Our target is a bacterial toxin of the BrnT family. The site we will look at is built around a beta strand, together with the loops and helices beside it.

Here is the target sequence: MKFEYDSEKSVSNHNKHGINFHEAQSLWEDPEYIEIPAITSDEPQFLVIGKINGKHWSGVITYRGECIRIISVRRSRKEEIDLYES

And here is the starting binder, a nanobody of 123 residues: QLQLVESGGGLVQPGGSLRLSCEASGFTFRFYSMGWYRQAPGKQRELVAFIYVLGGAKYADSVKGRFTISRDNAKNTVYLQMNSLRPEDTAIYYCAKALGVRIRSGEEFVDYWGKGTPVTVSS

Backbone model:
């Protein structure tokens, strides 16, 4: 599994949300992770919900061929956690 | 308005083949995983085949090697090619749209069902 991201956005995401995009790659190690579509205009985006060290995180991503582009990552909202635990 | 319209069902002899189609409208088809489920009389609805957004597929053990799910994003259509049909494949076959997917297990969160297309396999 290959990842890409904007390094400046990764730093700002860590400052804002407490996780950088290297750390966020651990979402894909969660065997229970969920993928749902995110509403977009042109390029399909997806919300990935998973657990890292017992905490729920939600990442916005897009696919570029075999590569996963990480756009943003934040703590999961209540409704996202409810779907994950359902 | 969201619609899933199944077609291609019918009566077929054991060993025969059918190709089911499900034409989708009212949502951006290419963003969603899609599935085929079936329900035989007196039984619970069960997964037959599921296709992920990126084209990977999952099959029930009972149909592996005989059925193939595919999708055509340009036509907003998901297909189920059913070969080597058996009497136990007799059921109503439903197209399903998933809200999301637990990727590794393939657990689908279905939020819309088609009306179904009946398939009867009988000599």
């Amino acid at each position: 599994m290959k990842f890409e991201y904007d390094s400046e956005k990764s730093v700002s995401n860590h400052n804002k949300h407490g996780i950088n995009f290297h750390e966020a790659q651990s979402l894909w190690e969660d065997p229970e992770y969920i993928e749902i579509p995110a509403i977009t205009s042109d390029e399909p985006q997806f919300l990935v919900i998973g657990k890292i060290n017992g905490k729920h995180w939600s990442g916005v991503i897009t696919y570029r061929g075999e590569c996963i582009r990480i756009i943003s990552v934040r703590r999961s909202r209540k409704e996202e956690i409810d779907l994950y635990e359902s | 308005q969201l619609q899933l319209v199944e077609s291609g069902g019918g009566l077929v002899q054991p060993g025969g083949s059918l190709r089911l189609s499900c034409e989708a409208s009212g949502f951006t088809f290419r963003f969603y995983s899609m599935g085929w489920y079936r329900q035989a009389p007196g039984k619970q609805r069960e997964l037959v085949a599921f296709i992920y957004v990126l084209g990977g597929a999952k099959y029930a053990d009972s149909v592996k090697g005989r059925f193939t799910i595919s999708r055509d994003n340009a036509k907003n259509t998901v297909y189920l090619q059913m070969n080597s049909l058996r009497p136990e494949d007799t059921a109503i076959y439903y197209c399903a749209k998933a809200l999301g997917v637990r990727i590794r297990s393939g657990e689908e969160f279905v939020d819309y069902w088609g009306k179904g297309t009946p398939v009867t396999v009988s000599s």

Every structure and change in binding that follows was computed, and none was measured. Residues are numbered sequentially along each chain, not by an antibody scheme.

At the start, the binder's CDR3 loop lay along target residues Y33 to E35, while CDR1 and CDR2 met the target around P37, P44, F46 and Y63. Each variant made one edit to the best design so far, which we will call the template.

## Variant 1: L54M

Judged against the starting design, the L54M variant's predicted hold on the target was firmer. In CDR2, leucine had rested against the target's Y63. Methionine kept that contact and also reached the target's F46, so perhaps its longer, more flexible chain fitted these aromatic rings better. The edit was carried forward.

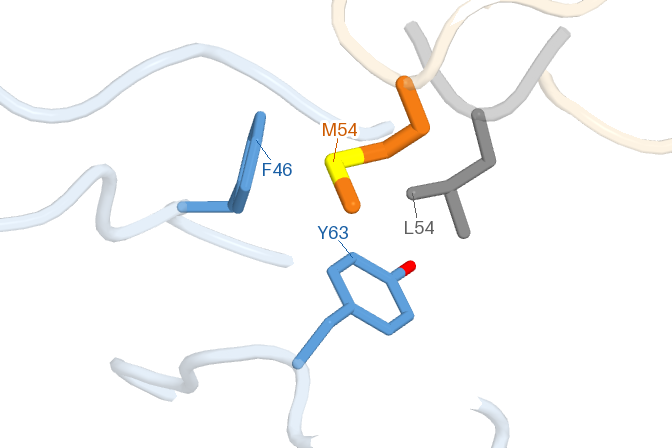
L54M beside target F46 and Y63, with the old side chain in gray, the new one in orange and target residues in blue. Here and below, any dashes link polar atoms that lie close in one sampled model; some don't hold up in repeat predictions, and the text doesn't count them.

## Variant 2: F109I

For the F109I variant, modelled binding deteriorated sharply. Both side chains at this CDR3 position touched the target's I34 and L83, but with isoleucine, CDR1 and CDR2 contacts with target P37, P44 and F46 disappeared, and binder F31 met target I39 instead. Trading a flat ring for a smaller, branched group may have shifted how the binder sat. F109 stayed.

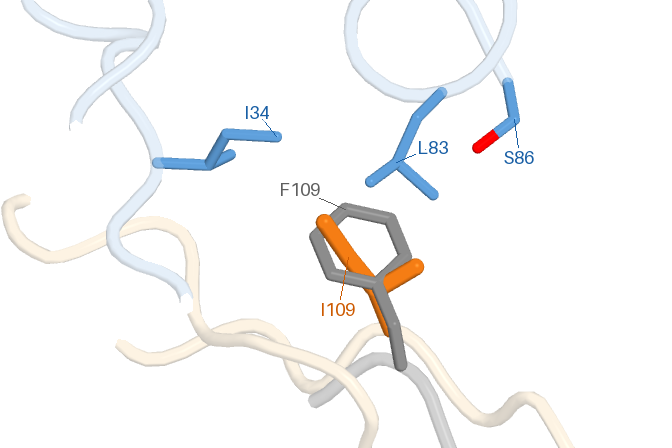
F109I with target I34, L83 and S86.

## Variant 3: R102S

R102S left the binder's computed hold far looser than the template's. Consider what this CDR3 arginine had been doing: it formed a salt bridge with target E32, hydrogen-bonded to the backbone of E32 and Y84, and lay against E32 and I34. Serine is short and uncharged, and presumably could not replace that network. The variant could not be placed reliably on the target, and it was dropped.

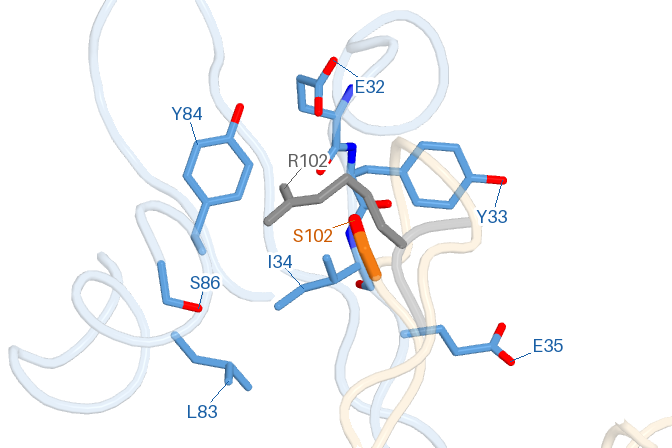
R102S laid onto the template's pose, with target residues including E32, I34 and Y84.

## Variant 4: R104Y

Predicted binding strength for the R104Y variant was lower than for the template. In CDR3, arginine had hydrogen-bonded to the backbone of target W28 and leaned on P31. Tyrosine did both, and touched target D30 and Y33 as well. The contacts therefore don't explain the loss. Arginine was retained.

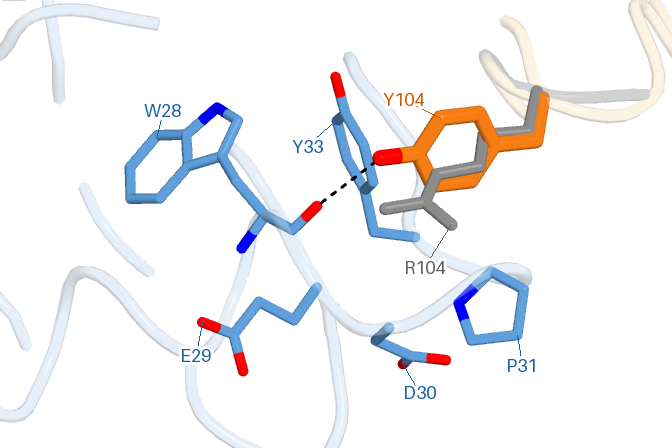
R104Y with target W28, E29, D30, P31 and Y33.

## Variant 5: I103P

Taken on its own, I103P was predicted to favor binding. This CDR3 isoleucine had sat against target Y33 and E35 and made a backbone hydrogen bond with Y33. Proline, which has no backbone NH, lost that bond but kept the packing, and binder R104 gained a contact with Y33. One possible reading is that the rigid ring held the loop in a suitable shape. P103 joined the template.

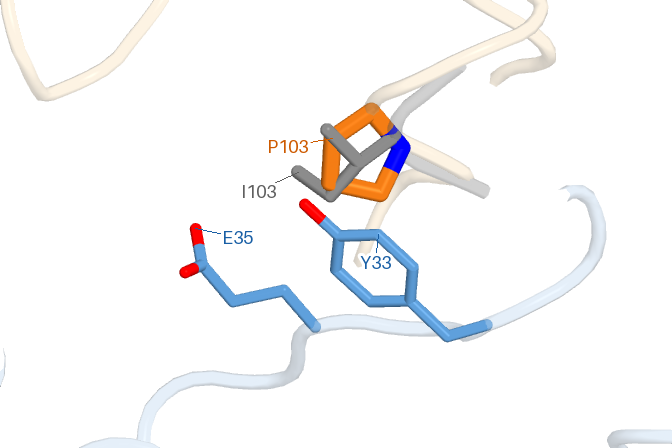
I103P with target Y33 and E35.

## Variant 6: R104N

Against this new template, the R104N variant's modelled hold was neither firmer nor looser. Asparagine gave up arginine's hydrogen bond to target W28 and its contact with Y33, but stayed against P31 and bonded to that residue's backbone. One backbone partner may have stood in for another. The template kept R104.

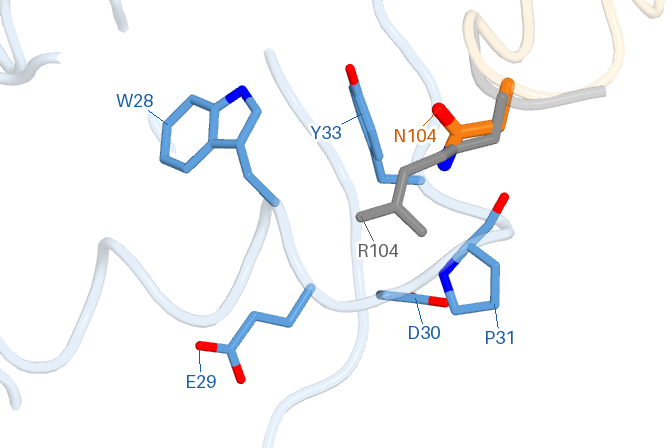
R104N with target W28, E29, D30, P31 and Y33.

## Variant 7: G100S

For the G100S variant, binding was predicted to deteriorate. Glycine, in CDR3, had only grazed target E35 and I36, whereas serine pressed on I34. New hydrogen bonds appeared elsewhere, but binder R102 lost its salt bridge, binder F109 left target L83, and binder E107 came near the like-charged target E32. Even a small side chain seems to have disturbed the loop, and glycine stayed.

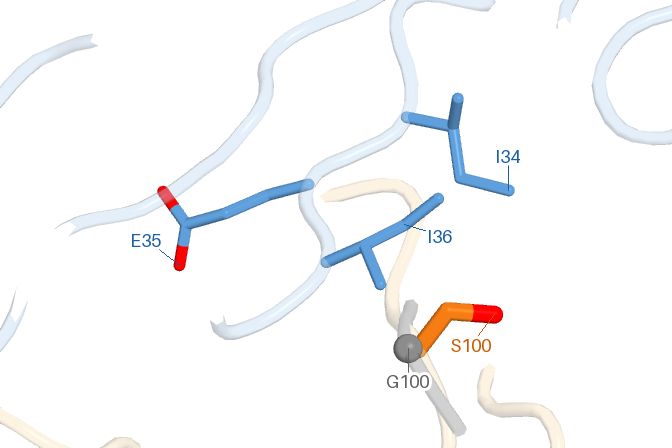
G100S with target I34, E35 and I36.

## Variant 8: Y32V

Y32V left the binder's predicted hold tighter than the template's. The tyrosine, in CDR1, had touched target P37 and I39. Valine made no lasting contact, while binder P103 picked up target I34. Removing the bulky ring may have let CDR3 settle, though the contacts offer little explanation. V32 was carried forward.

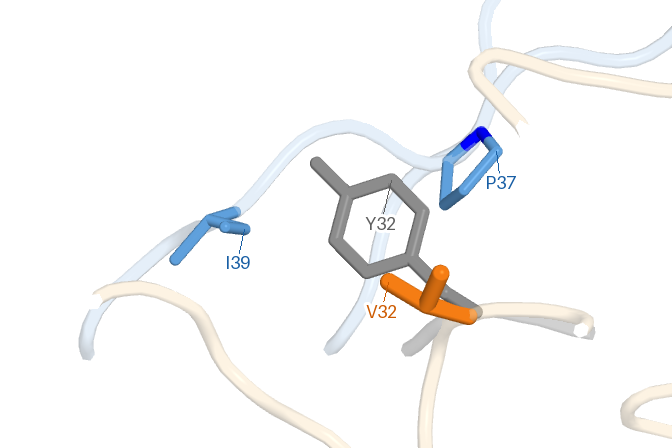
Y32V with target P37 and I39.

## Variant 9: L99Y

Computed binding strength for the L99Y variant seemed level with the template's. This CDR3 leucine had spanned the target's hydrophobic I36 and L83, and tyrosine kept only L83. Elsewhere, CDR3 gave up some packing on target I34 and L83 while CDR2 gained some on P37 and F46, so the changes may have cancelled out. L99 remained.

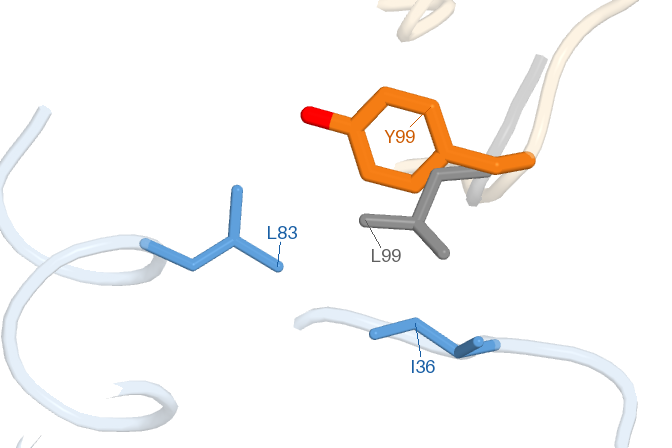
L99Y with target I36 and L83.

## Variant 10: L99K

By itself, L99K was predicted to disfavor binding strongly. Where leucine had covered target I36 and L83, lysine found no stable partner. Burying a charge against hydrocarbon side chains is costly, which probably made it a poor match for this patch. The edit was discarded.

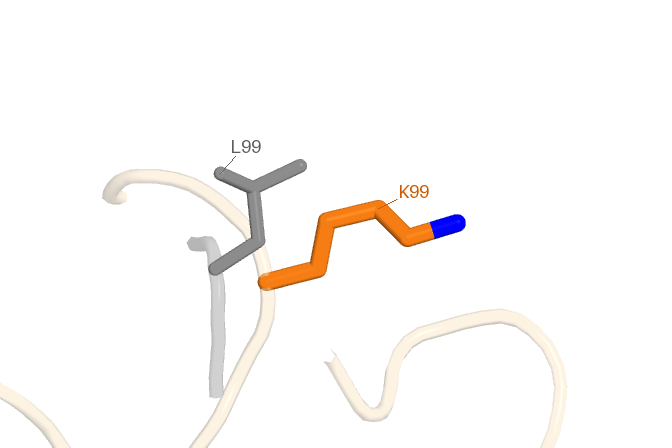
L99K with the old binder laid onto the new pose, and no target residue near enough to draw.

## Variant 11: M54Q

Compared with the template, the M54Q variant had a firmer predicted hold. By this stage, the CDR2 methionine no longer touched the target consistently. Glutamine just brushed target Y63, and binder P103 lost its contact with target I34, so the contacts don't account for the gain. A polar side chain may simply have suited a largely exposed position. Q54 entered the template.

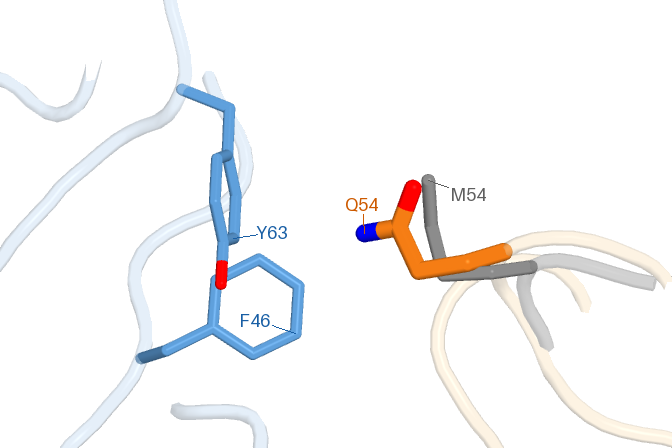
M54Q with target F46 and Y63.

## Variant 12: S105R

For the S105R variant, computed binding deteriorated greatly. The CDR3 serine had no regular partner, and arginine reached target E32 to form a salt bridge. That sounds attractive, but binder L99, P103 and F109 lost their contacts with target I36, E35 and L83, respectively. The new pairing may have pulled the loop out of place. Serine was kept.

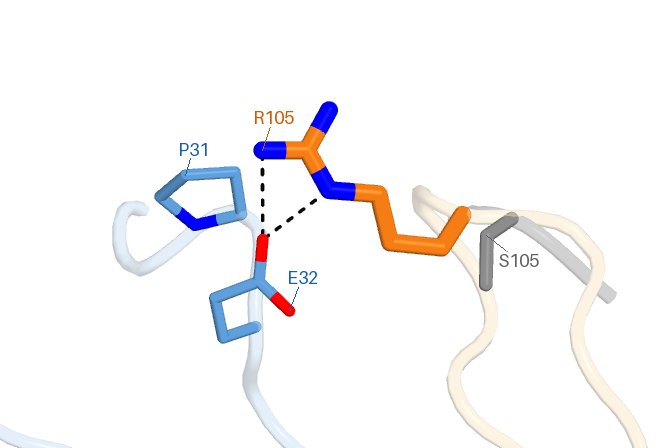
S105R with target P31 and E32.

## Variant 13: G106D

G106D left the modelled hold much looser than the template's. Neither residue at this CDR3 position engaged the target steadily. Binder L99 lost target I36, while CDR2 gained F46 and Y63, which hardly explains so large a drop. The loop may have needed glycine's flexibility, or an extra negative charge may have been unwelcome at this acidic site. G106 stayed.

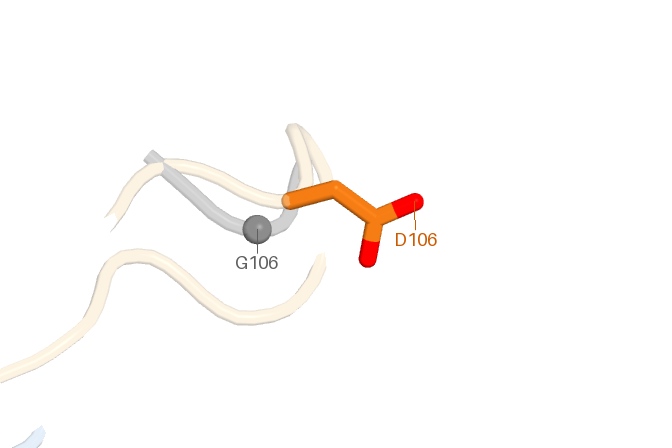
G106D, with no target residue near enough to draw.

## Variant 14: L99W

Predicted binding strength for the L99W variant was far below the template's. Like leucine, tryptophan touched target I36 and L83, and some contacts appeared elsewhere, but binder F109 lost L83. Tyrosine at 99 had caused that same loss without a penalty, so it cannot be the whole story. Perhaps the larger double ring crowded the patch. Leucine was retained.

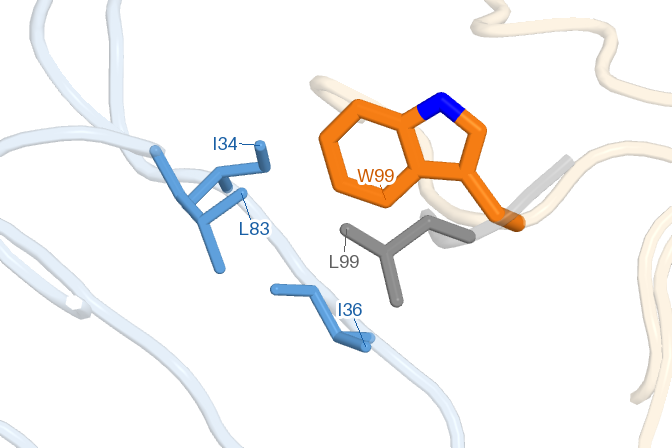
L99W with target I34, I36 and L83.

## Variant 15: V101N

Taken alone, V101N appeared in the prediction to disfavor binding heavily. This CDR3 valine had paired its backbone with that of target E35. With asparagine, no dependable binding position emerged, so we have no new contacts to read. Valine favors an extended strand much more than asparagine does, and that may have supported the pairing. V101 stayed.

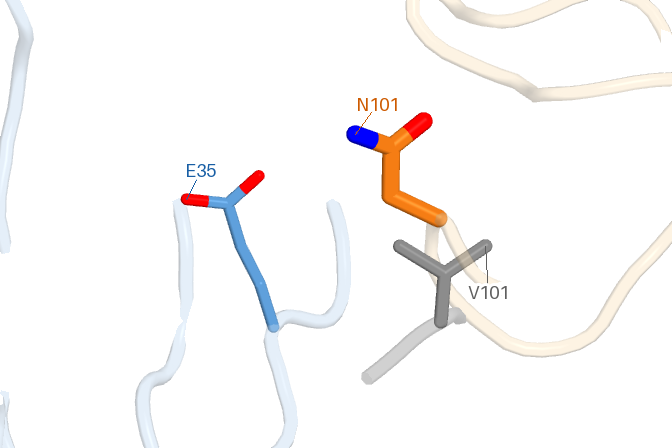
V101N laid onto the template's pose, with target E35.

## Variant 16: T28P

Set against the template, the T28P variant's computed hold was about the same. Threonine, in CDR1, had made no consistent contact, and proline touched target I39. That contact at the rim apparently added little, and the edit was not carried forward.

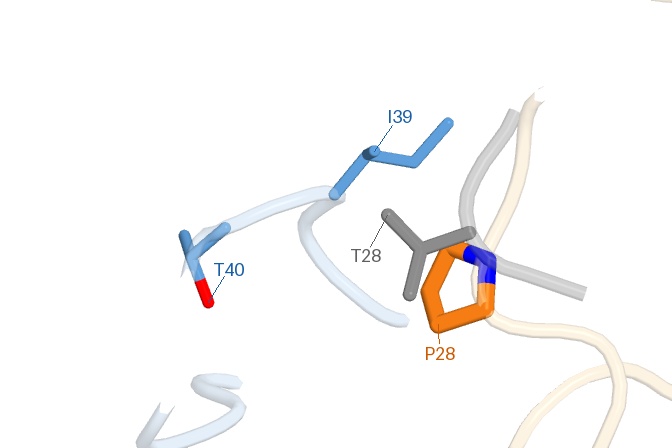
T28P with target I39 and T40.

## Variant 17: G100V

For the G100V variant, predicted binding fell steeply. Glycine had only skimmed target E35, I36 and P37, whereas valine sat against I34, I36 and L83. Meanwhile, binder L99 lost both I36 and L83, and binder R102 lost its packing against target E32. Despite gains elsewhere, valine seems to have taken space its neighbor needed. The template was unchanged.

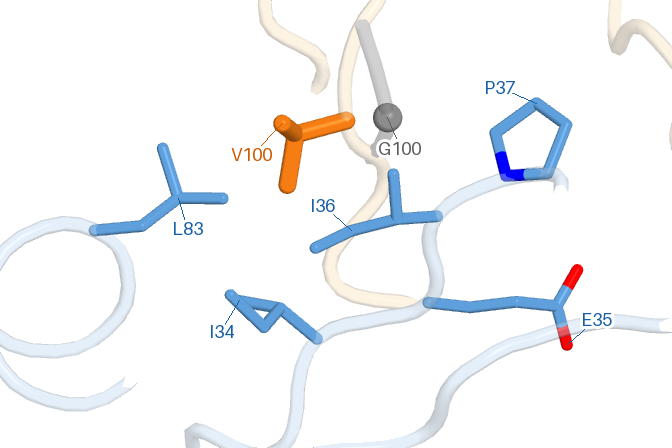
G100V with target I34, E35, I36, P37 and L83.

## Variant 18: G100H

G100H left the binder's expected hold far looser than the template's. Histidine occupied the same target patch as valine, I34, I36 and L83, and binder L99 and R102 suffered the same losses. With three quite different replacements all faring worse, the likely problem was having a side chain here at all. Glycine was kept.

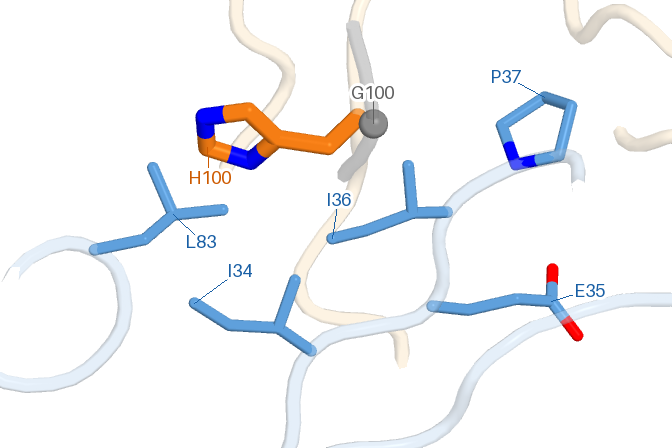
G100H with target I34, E35, I36, P37 and L83.

## The final design and what the target wants

The best design carried Y32V, I103P and glutamine at 54, reached through L54M and then M54Q. Its predicted binding was far better than the starting design's, and its interface was modelled with confidence.

Here is its sequence: QLQLVESGGGLVQPGGSLRLSCEASGFTFRFVSMGWYRQAPGKQRELVAFIYVQGGAKYADSVKGRFTISRDNAKNTVYLQMNSLRPEDTAIYYCAKALGVRPRSGEEFVDYWGKGTPVTVSS

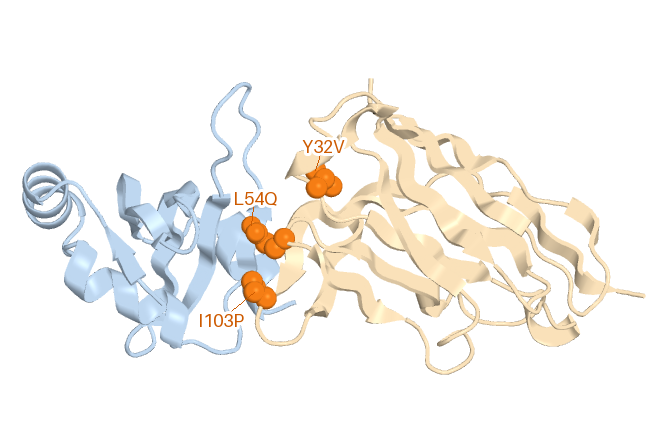
The final complex, with the target in pale blue, the binder in pale orange and side chains that differ from the start as orange spheres.

So what did the predictions favor? Above all, they favored a CDR3 lying along the target's strand. Binder V101 paired with the backbone of target E35, proline at 103 rested on target Y33 and E35, and the long, positive R102 tied target E32 to the backbone of Y84. Hydrophobic L99 and F109 on the binder covered the target's I34, I36 and L83. Position 99 also accepted tyrosine, and at 104 either arginine or asparagine could bond to the target's backbone. Outside CDR3, binder F31 touched target P44, and the predictions preferred the smaller valine at 32 and polar glutamine at 54.

They argued against side chains at binder position 100, lysine or tryptophan at 99, asparagine at 101, tyrosine at 104, and the smaller replacements tried at 102 and 109. The same went for adding charge with arginine at 105 or aspartate at 106. Against this target, a new contact was often no predicted gain, especially when it came at the expense of the packing CDR3 already had.